A nanobody against an RsaL-like HTH domain-containing protein from Pseudomonadota

Target sequence: MSKLPAPGKKQPKPSLGNIKAVRLARGENQMQFWSRLGVTQSGGSRYEAGRGIPQPTGILAMLYLTGAIDDAALAKAKKAAKA

Starting nanobody, numbered sequentially along the chain: QVQLQESGGGLVQAGDSLRLSCAASGRTSSSIVLGWFRQAPGKEREFVAASLSSGLISDSVKGRFTISRNNAKNTVYLQMNSLKPEDTAVYYCVAFVFDLGDDGSVKDAYAYWGQGTQVTVSS

Predicted starting complex, target first:
Amino acid sequence: MSKLPAPGKKQPKPSLGNIKAVRLARGENQMQFWSRLGVTQSGGSRYEAGRGIPQPTGILAMLYLTGAIDDAALAKAKKAAKA
Amino acid sequence: QVQLQESGGGLVQAGDSLRLSCAASGRTSSSIVLGWFRQAPGKEREFVAASLSSGLISDSVKGRFTISRNNAKNTVYLQMNSLKPEDTAVYYCVAFVFDLGDDGSVKDAYAYWGQGTQVTVSS
Repeated sequence: MSKLPAPGKKQPKPSLGNIKAVRLARGENQMQFWSRLGVTQSGGSRYEAGRGIPQPTGILAMLYLTGAIDDAALAKAKKAAKA
Repeated sequence: QVQLQESGGGLVQAGDSLRLSCAASGRTSSSIVLGWFRQAPGKEREFVAASLSSGLISDSVKGRFTISRNNAKNTVYLQMNSLKPEDTAVYYCVAFVFDLGDDGSVKDAYAYWGQGTQVTVSS
């Protein structure tokens, strides 16, 4: 989905240090962005306000934002976790 | 900053094996995830593998490729067996680096990319 940075360049993106900016650059509201990662809207709002992101959530976000996993994989994993 | 050095690419025939290496240097920590993406001509870069605790492998190469890591050297290896012409691509190493707070939460995270190494598989 998203276009990755040019290889061989200093490209620290995506970055989680200002995750609100990451969401806004994607044109998504908090529910759209955070629910795909298994995070409630209120939880996501607190992360955007500076609450520390748990390491598992940060890893999942980086895997998604870099394209290592896609929306279909996330949806399948969320369904499996409910079963 | 993290610098990534890939090696091991080359021209091989279908059915051959290759092993790619990627050494990470600079600000490295136990909170770094190393992995591989590839980009074929005219296609978008796609995920290949990441060295998590049990290794994450793309379905397109599962059973043929394996990933391993030497933590002491901060080096990840991609073993590519039974190569096919479809595997022809530039293979990029990636490092996901997590800056953690004292409570173990993520303060920030970054992705660093290598220059890539060309793998060409002829029939």

All structures and effects on binding are computed predictions, not measurements.

Trial 1. Judged against the starting design, our initial reference, p.Phe98Gly with p.Tyr112Thr confers greatly diminished predicted binding. In the binder's CDR3, Phe98 rests against helical target residues Gly58, Ile59 and Met62, while Tyr112 has no steady contact. The variant cannot be placed confidently; losing the buried ring is the likelier cause.

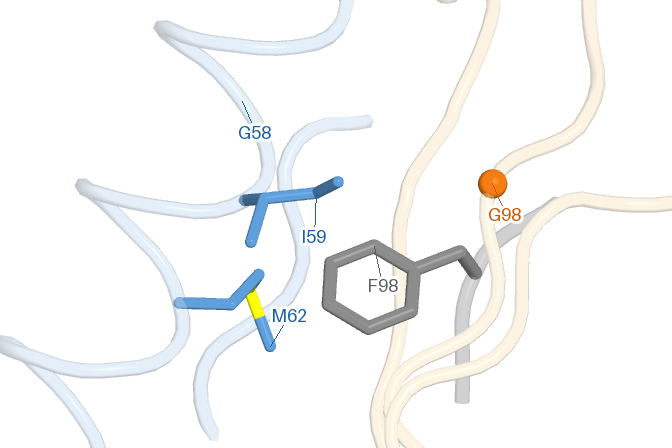
Binder mutation p.Phe98Gly near target Gly58, Ile59 and Met62, with the old side chain gray, the new residue orange and the target's residues blue. These views use one predicted model apiece and draw its polar contacts as dashes; some don't hold up in repeat predictions, and the text doesn't count them.

Trial 2. Introduce p.Gly104Asn and p.Ser105Ile in CDR3 and what you get is a steep decline in predicted binding. Binder Gly104 grazes target Gln55, and Ser105 lies against target Gly52. No reliable pose remains. Either replacement could disturb the shape of this turn.

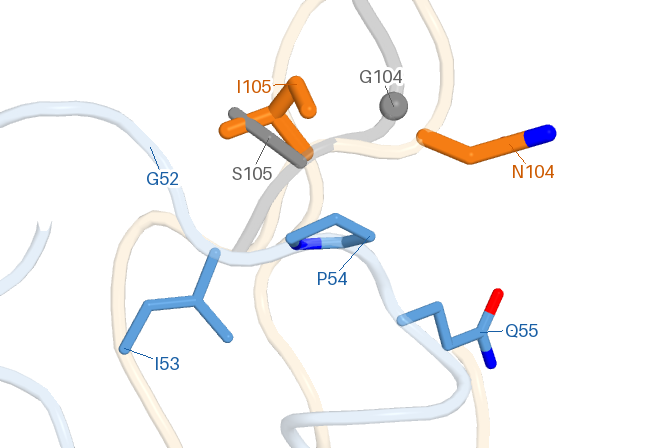
Mutations p.Ser105Ile and p.Gly104Asn beside target Gly52, Ile53, Pro54 and Gln55.

Trial 3. After p.Phe96Gly and p.Ser105Tyr, the binder is expected to bind far more loosely. Its CDR3 Phe96 covers target Leu63 and Thr66, and glycine has no side chain to do so. Tyrosine also adds bulk beside target Gly52. The pose becomes uncertain, and the two effects cannot be separated.

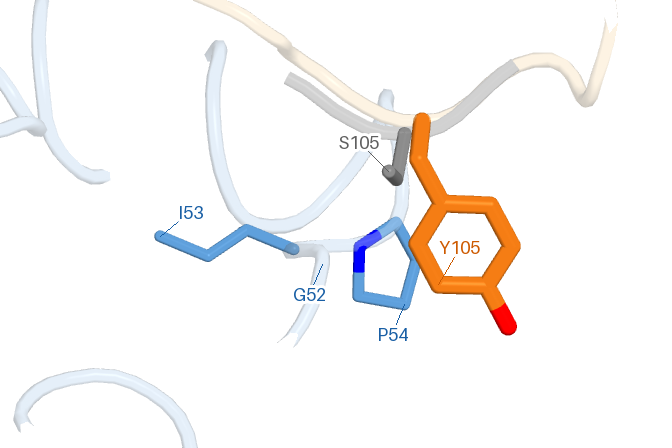
Mutation p.Ser105Tyr beside target Gly52, Ile53 and Pro54.

Trial 4. With p.Val106Ile and p.Ala109Gly in CDR3, the modelled association seems to improve. Binder Ile106 keeps valine's backbone hydrogen bond to target Ile53 and its packing against Ile53 and Gln55, and also reaches Gly58. Binder Gly109 trades alanine's packing against target Leu16 and Met62 for a backbone hydrogen bond with Leu16. Elsewhere, binder Phe98 gains target Leu16, CDR2 Leu56 gains target Leu63, and framework Tyr92 loses target Pro7. A snugger hydrophobic fit may contribute. Both mutations enter the reference.

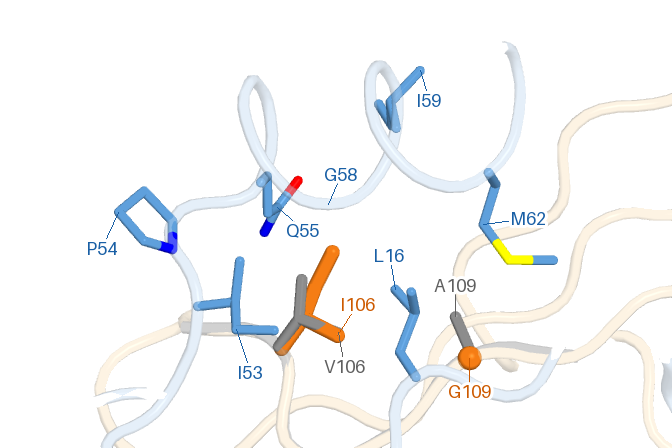
Mutations p.Val106Ile and p.Ala109Gly among target Leu16, Ile53, Gln55, Gly58 and Met62.

Trial 5. Here p.Leu100Val and p.Gly109Met are examined. Predicted binding is sharply diminished, with no dependable pose. Valine shortens a CDR3 side chain that touches target Gln55. Methionine adds a long one where the binder's backbone bonds to target Leu16, and may not fit there.

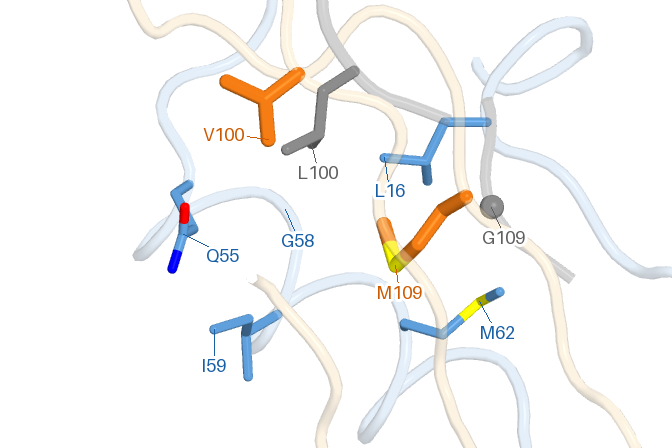
Mutations p.Gly109Met and p.Leu100Val near target Leu16, Gln55 and Met62.

Trial 6. Judged against the reference, p.Gly101Tyr confers improved predicted binding. This CDR3 glycine has no steady contact, whereas tyrosine hydrogen-bonds to the backbone of target Gly50 and lies against Gly52. Glycines leave the target's loop backbone exposed, which plausibly suits a flat ring with a polar tip. Binder Leu100 loses target Gln55, while framework Trp113 gains target Thr66. The mutation is kept.

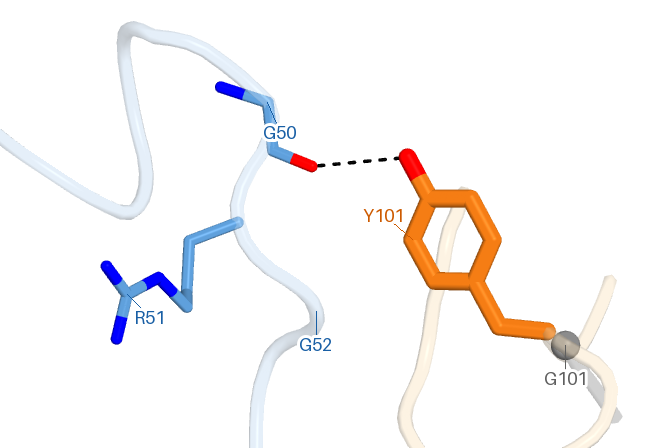
Mutation p.Gly101Tyr beside target Gly50, Arg51 and Gly52.

Trial 7. Introduce p.Phe98Val and p.Ala111Val and the prediction is a large drop in binding, with no convincing pose. Binder Phe98 spans target Leu16, Gly58, Ile59 and Met62, while CDR3 Ala111 only brushes target Pro14, Met62 and Thr66. Valine is hydrophobic but probably too short to replace the ring, consistent with trial 1.

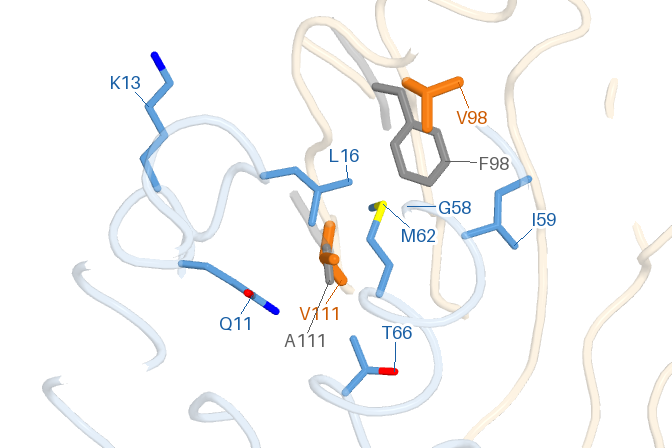
Mutations p.Ala111Val and p.Phe98Val near target Lys13, Leu16, Ile59, Met62 and Thr66.

Trial 8. After p.Leu52Ile and p.Tyr110Thr, the binder is predicted to bind tighter. In CDR2, Leu52 only skims target Ile59 and Leu63, whereas Ile52 settles against Leu63. In CDR3, Tyr110 lightly touches target Pro14, Ser15 and Met62, and threonine keeps faint contact with the last two. Better hydrophobic packing may explain the gain, though neither mutation is tested alone. Both carry forward.

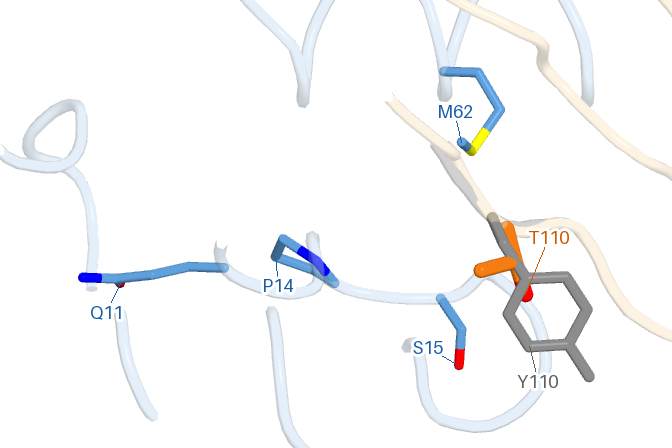
Mutation p.Tyr110Thr near target Gln11, Pro14, Ser15 and Met62.

Trial 9. With p.Gly104Thr, the computed association deteriorates badly. The backbone of binder Gly104 hydrogen-bonds to target Gln55. Threonine still bonds to that residue, now backbone to backbone, and binder Asp103 adds a bond to it, so the contacts do not explain the loss. The turn may need a backbone geometry that glycine adopts most easily, which would also fit trial 2.

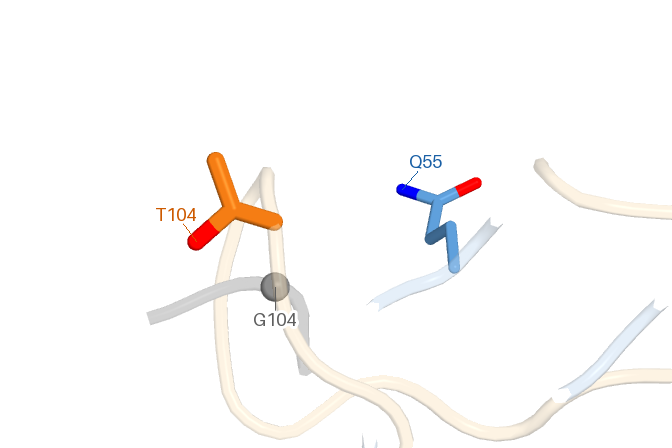
Mutation p.Gly104Thr beside target Gln55.

Trial 10. Here p.Phe96Ala and p.Ala111Ile are examined. Predicted binding is diminished. Binder Phe96 covers target Met62, Leu63 and Thr66, while alanine makes no steady contact. Binder Ile111 turns alanine's glancing contacts into packing against target Pro14, Met62 and Thr66, apparently too little to replace the ring. Since isoleucine is accommodated, the lost pose in trial 7 more likely traces to position 98.

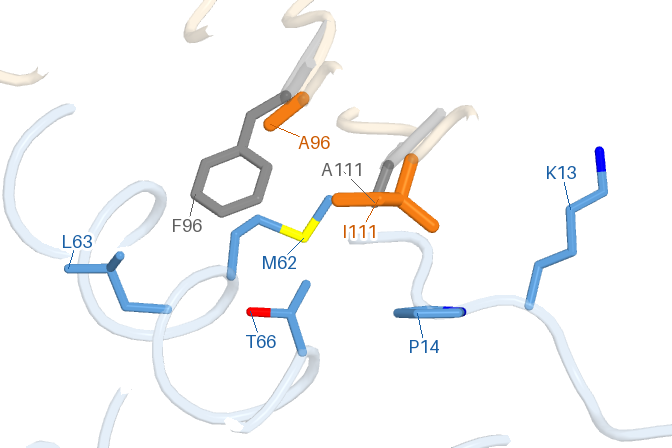
Mutations p.Ala111Ile and p.Phe96Ala near target Pro14, Met62, Leu63 and Thr66.

Trial 11. Judged against the reference, p.Ile106Val with p.Gly109Ala confers essentially no change in predicted binding. Binder Val106 keeps its backbone bond to target Ile53 but loses Leu16 and Gly58. Binder Ala109 keeps the backbone bond to target Leu16 and packs against Leu16 and Met62, perhaps compensating. Binder Asp108 gains a hydrogen bond to target Ser15, and binder Phe98 loses target Leu16. This reverses trial 4, so that pair's advantage seems context-dependent or uncertain. The reference stands.

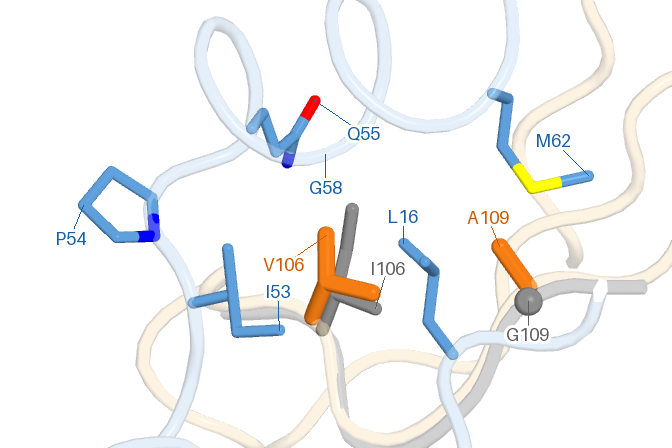
Mutations p.Ile106Val and p.Gly109Ala among target Leu16, Ile53, Gln55, Gly58 and Met62.

Trial 12. Introduce p.Leu56Gly and p.Phe96Glu and what you get is a severe predicted decline, with no trustworthy pose. Binder Leu56 and Phe96 both press on target Leu63. One mutation removes that cover, and the other brings a charge to the largely nonpolar patch of target Met62, Leu63 and Thr66, where shedding water is probably costly.

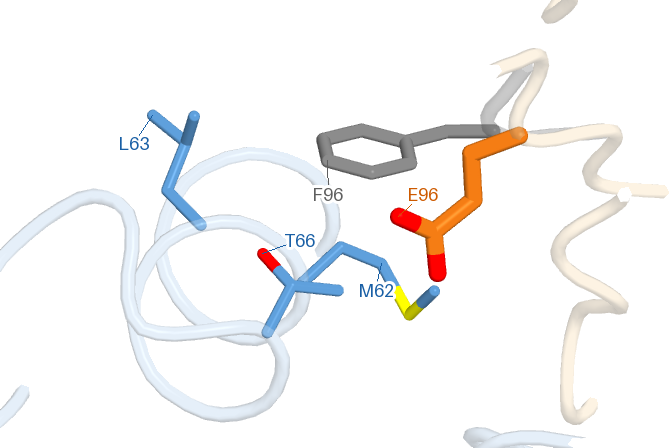
Mutation p.Phe96Glu, laid onto the earlier design's pose, beside target Met62, Leu63 and Thr66.

Trial 13. After p.Leu56Asp and p.Ile106Met, the binder is expected to bind much more loosely. Binder Met106 retains isoleucine's contacts with target Leu16, Ile53, Gln55 and Gly58, including the backbone bond. Binder Asp56, however, loses leucine's hold on target Leu63. Binder Ile52 also leaves that residue, and binder Phe98 loses target Gly58. The charged aspartate beside a hydrophobic surface is the stronger suspect.

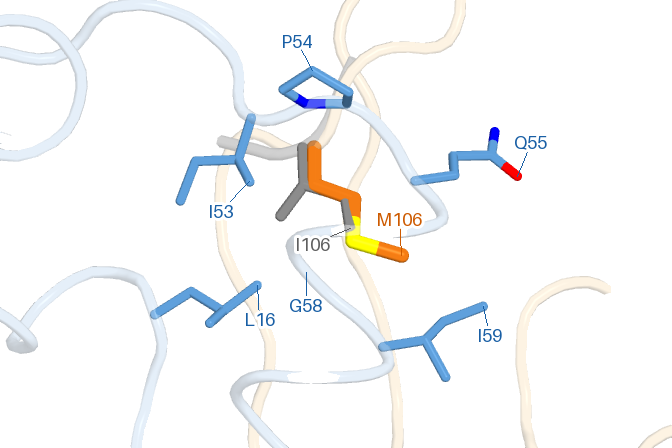
Mutation p.Ile106Met among target Leu16, Ile53, Gln55 and Gly58.

Trial 14. With p.Ile52Arg and p.Ser105Arg, the modelled association seems to deteriorate. Binder Arg52 gives up target Leu63 for packing against Ile59 and a hydrogen bond to Gln55. Binder Arg105 extends serine's contact with target Gly52 to Ile53 and Pro54 and bonds to the Gly52 backbone, but approaches the like charge of target Arg51. Repulsion and lost hydrophobic cover may outweigh the new contacts.

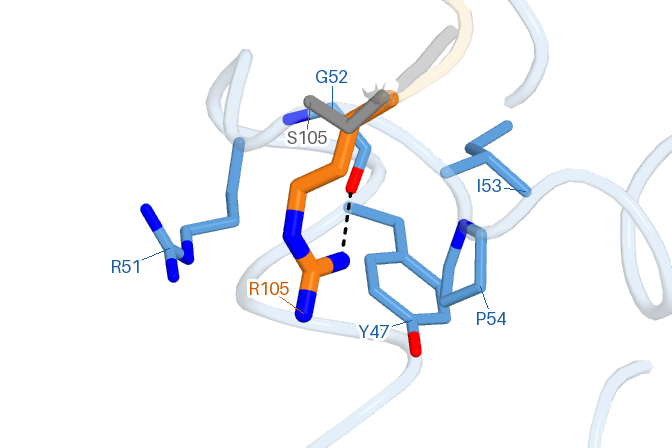
Mutation p.Ser105Arg near target Arg51, Gly52, Ile53 and Pro54.

Trial 15. Here p.Phe96Met and p.Gly109Tyr are examined. Predicted binding is greatly diminished, and the pose is unresolved. Methionine offers target Met62, Leu63 and Thr66 a flexible chain in place of a flat ring. Tyrosine may crowd the binder's backbone bond to target Leu16, as suspected for methionine in trial 5.

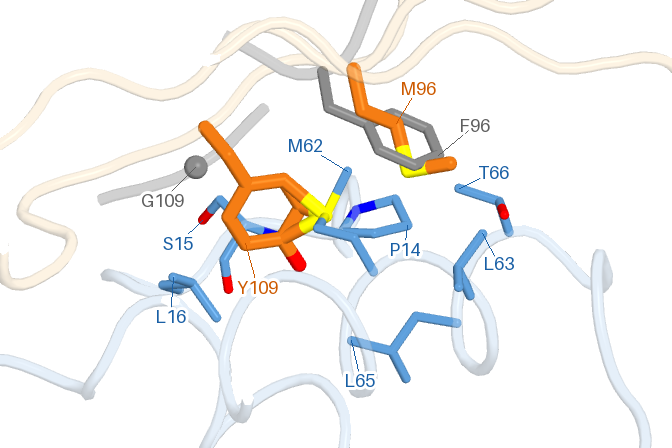
Mutations p.Gly109Tyr and p.Phe96Met near target Leu16, Met62, Leu63 and Thr66.

Trial 16. Judged against the reference, p.Phe96Gly with p.Asp108Gly confers far weaker predicted binding and no confident placement. The binder loses its ring over target Met62, Leu63 and Thr66, along with the CDR3 aspartate that touches target Gly17 and hydrogen-bonds to its backbone. Every variant lacking Phe96 fares poorly, so the aspartate's own contribution is unclear.

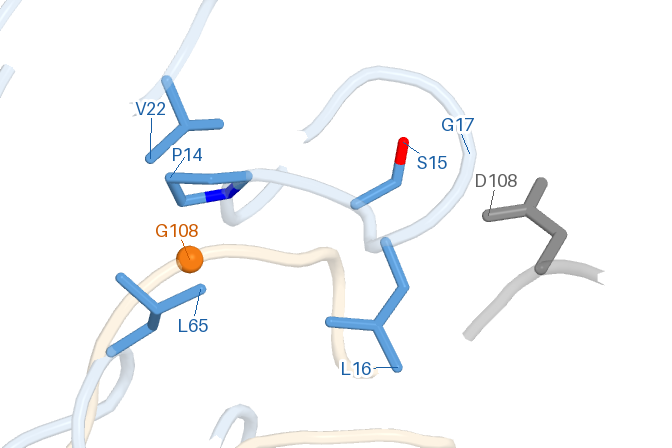
Mutation p.Asp108Gly, laid onto the earlier design's pose, near target Ser15, Leu16 and Gly17.

Trial 17. Introduce p.Gly104Phe and p.Gly109Lys and predicted binding falls steeply, leaving no credible pose. Both binder glycines hydrogen-bond through their backbones, to target Gln55 and Leu16 respectively. Large side chains could disrupt either close approach, in line with earlier trials at both positions.

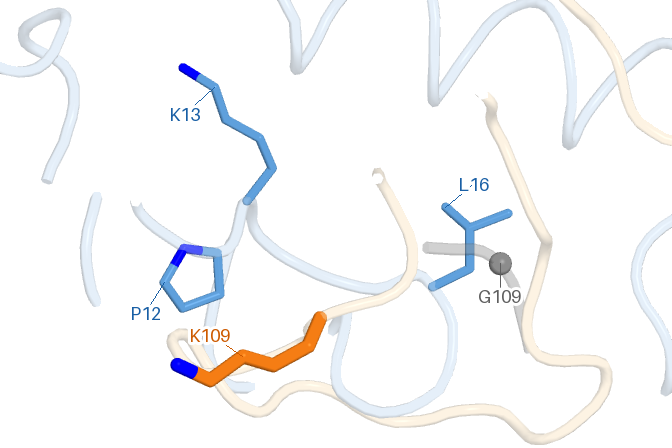
Mutation p.Gly109Lys, laid onto the earlier design's pose, near target Pro12, Lys13 and Leu16.

Trial 18. After p.Val33Tyr and p.Leu34Met in CDR1, the binder is predicted to bind tighter. Binder Tyr33 rests on target Ile59, as valine does, and neither residue at position 34 makes steady contact. The gains lie elsewhere: binder Phe37 meets target Gly67, binder Trp113 meets target Gln11, and binder Thr110 hydrogen-bonds to the backbone of target Pro14. The effect may be indirect, through how the binder sits. Both mutations join the reference.

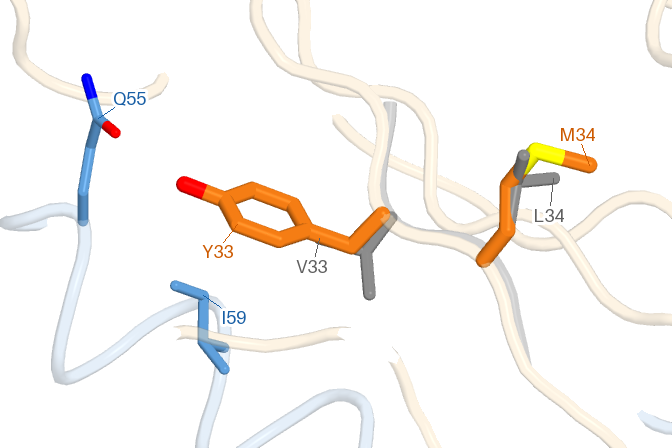
Mutations p.Val33Tyr and p.Leu34Met, with target Gln55 and Ile59.

Trial 19. With p.Thr110Tyr and p.Ala111Asp, the computed association seems to weaken. Binder Tyr110 loses threonine's bond to target Pro14 and only grazes Met62. Binder Asp111 loses alanine's backbone bond to target Lys13 and lies against Met62 and Thr66, probably a poor setting for a charge. The pose shifts, and binder Trp113 leaves target Gln11. New contacts from binder Arg45, Ile106 and Asp108 to target Leu4, Leu16 and Ser15, respectively, apparently do not compensate.

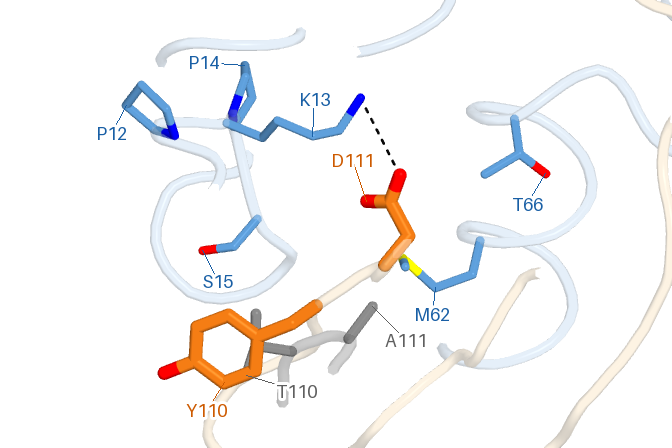
Mutations p.Ala111Asp and p.Thr110Tyr near target Lys13, Pro14, Met62 and Thr66.

The best design is the reference from trial 18, carrying p.Val33Tyr, p.Leu34Met, p.Leu52Ile, p.Gly101Tyr, p.Val106Ile, p.Ala109Gly and p.Tyr110Thr. It has a confidently modelled interface and is predicted to bind far better than the start.

Final sequence: QVQLQESGGGLVQAGDSLRLSCAASGRTSSSIYMGWFRQAPGKEREFVAASISSGLISDSVKGRFTISRNNAKNTVYLQMNSLKPEDTAVYYCVAFVFDLYDDGSIKDGTAYWGQGTQVTVSS

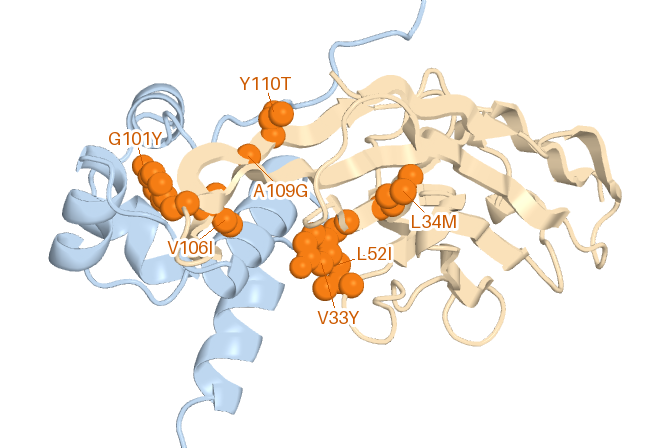
The final complex, with the target pale blue, the binder pale orange and side chains that differ from the start as orange spheres.

The predictions favor hydrophobic cover over the target's helical surface from Gly58 to Thr66. Binder Phe96 and Phe98 appear central, with Ile52 and Leu56 on target Leu63 and Tyr33 on target Ile59. Framework Phe37, Arg45, Phe47 and Trp113 extend the interface to target Gln11, Pro12 and Thr66 through Ala68.

Along the target's loops, the predictions favor hydrogen bonds to exposed backbone: binder Tyr101 to target Gly50, Ile106 to Ile53, Asp108 to Gly17, Gly109 to Leu16, Thr110 to Pro14 and Ala111 to Lys13. They prefer glycine at binder position 104 and serine at 105, and accept either Ile106 with Gly109 or Val106 with Ala109.

They disfavor replacing either central phenylalanine or Gly104, adding bulk at binder position 109, placing charge against the hydrophobic helix, and bringing a positive side chain near target Arg51. Only p.Gly101Tyr and p.Gly104Thr are tested alone, so the other preferences are inferred from paired mutations and modelled contacts.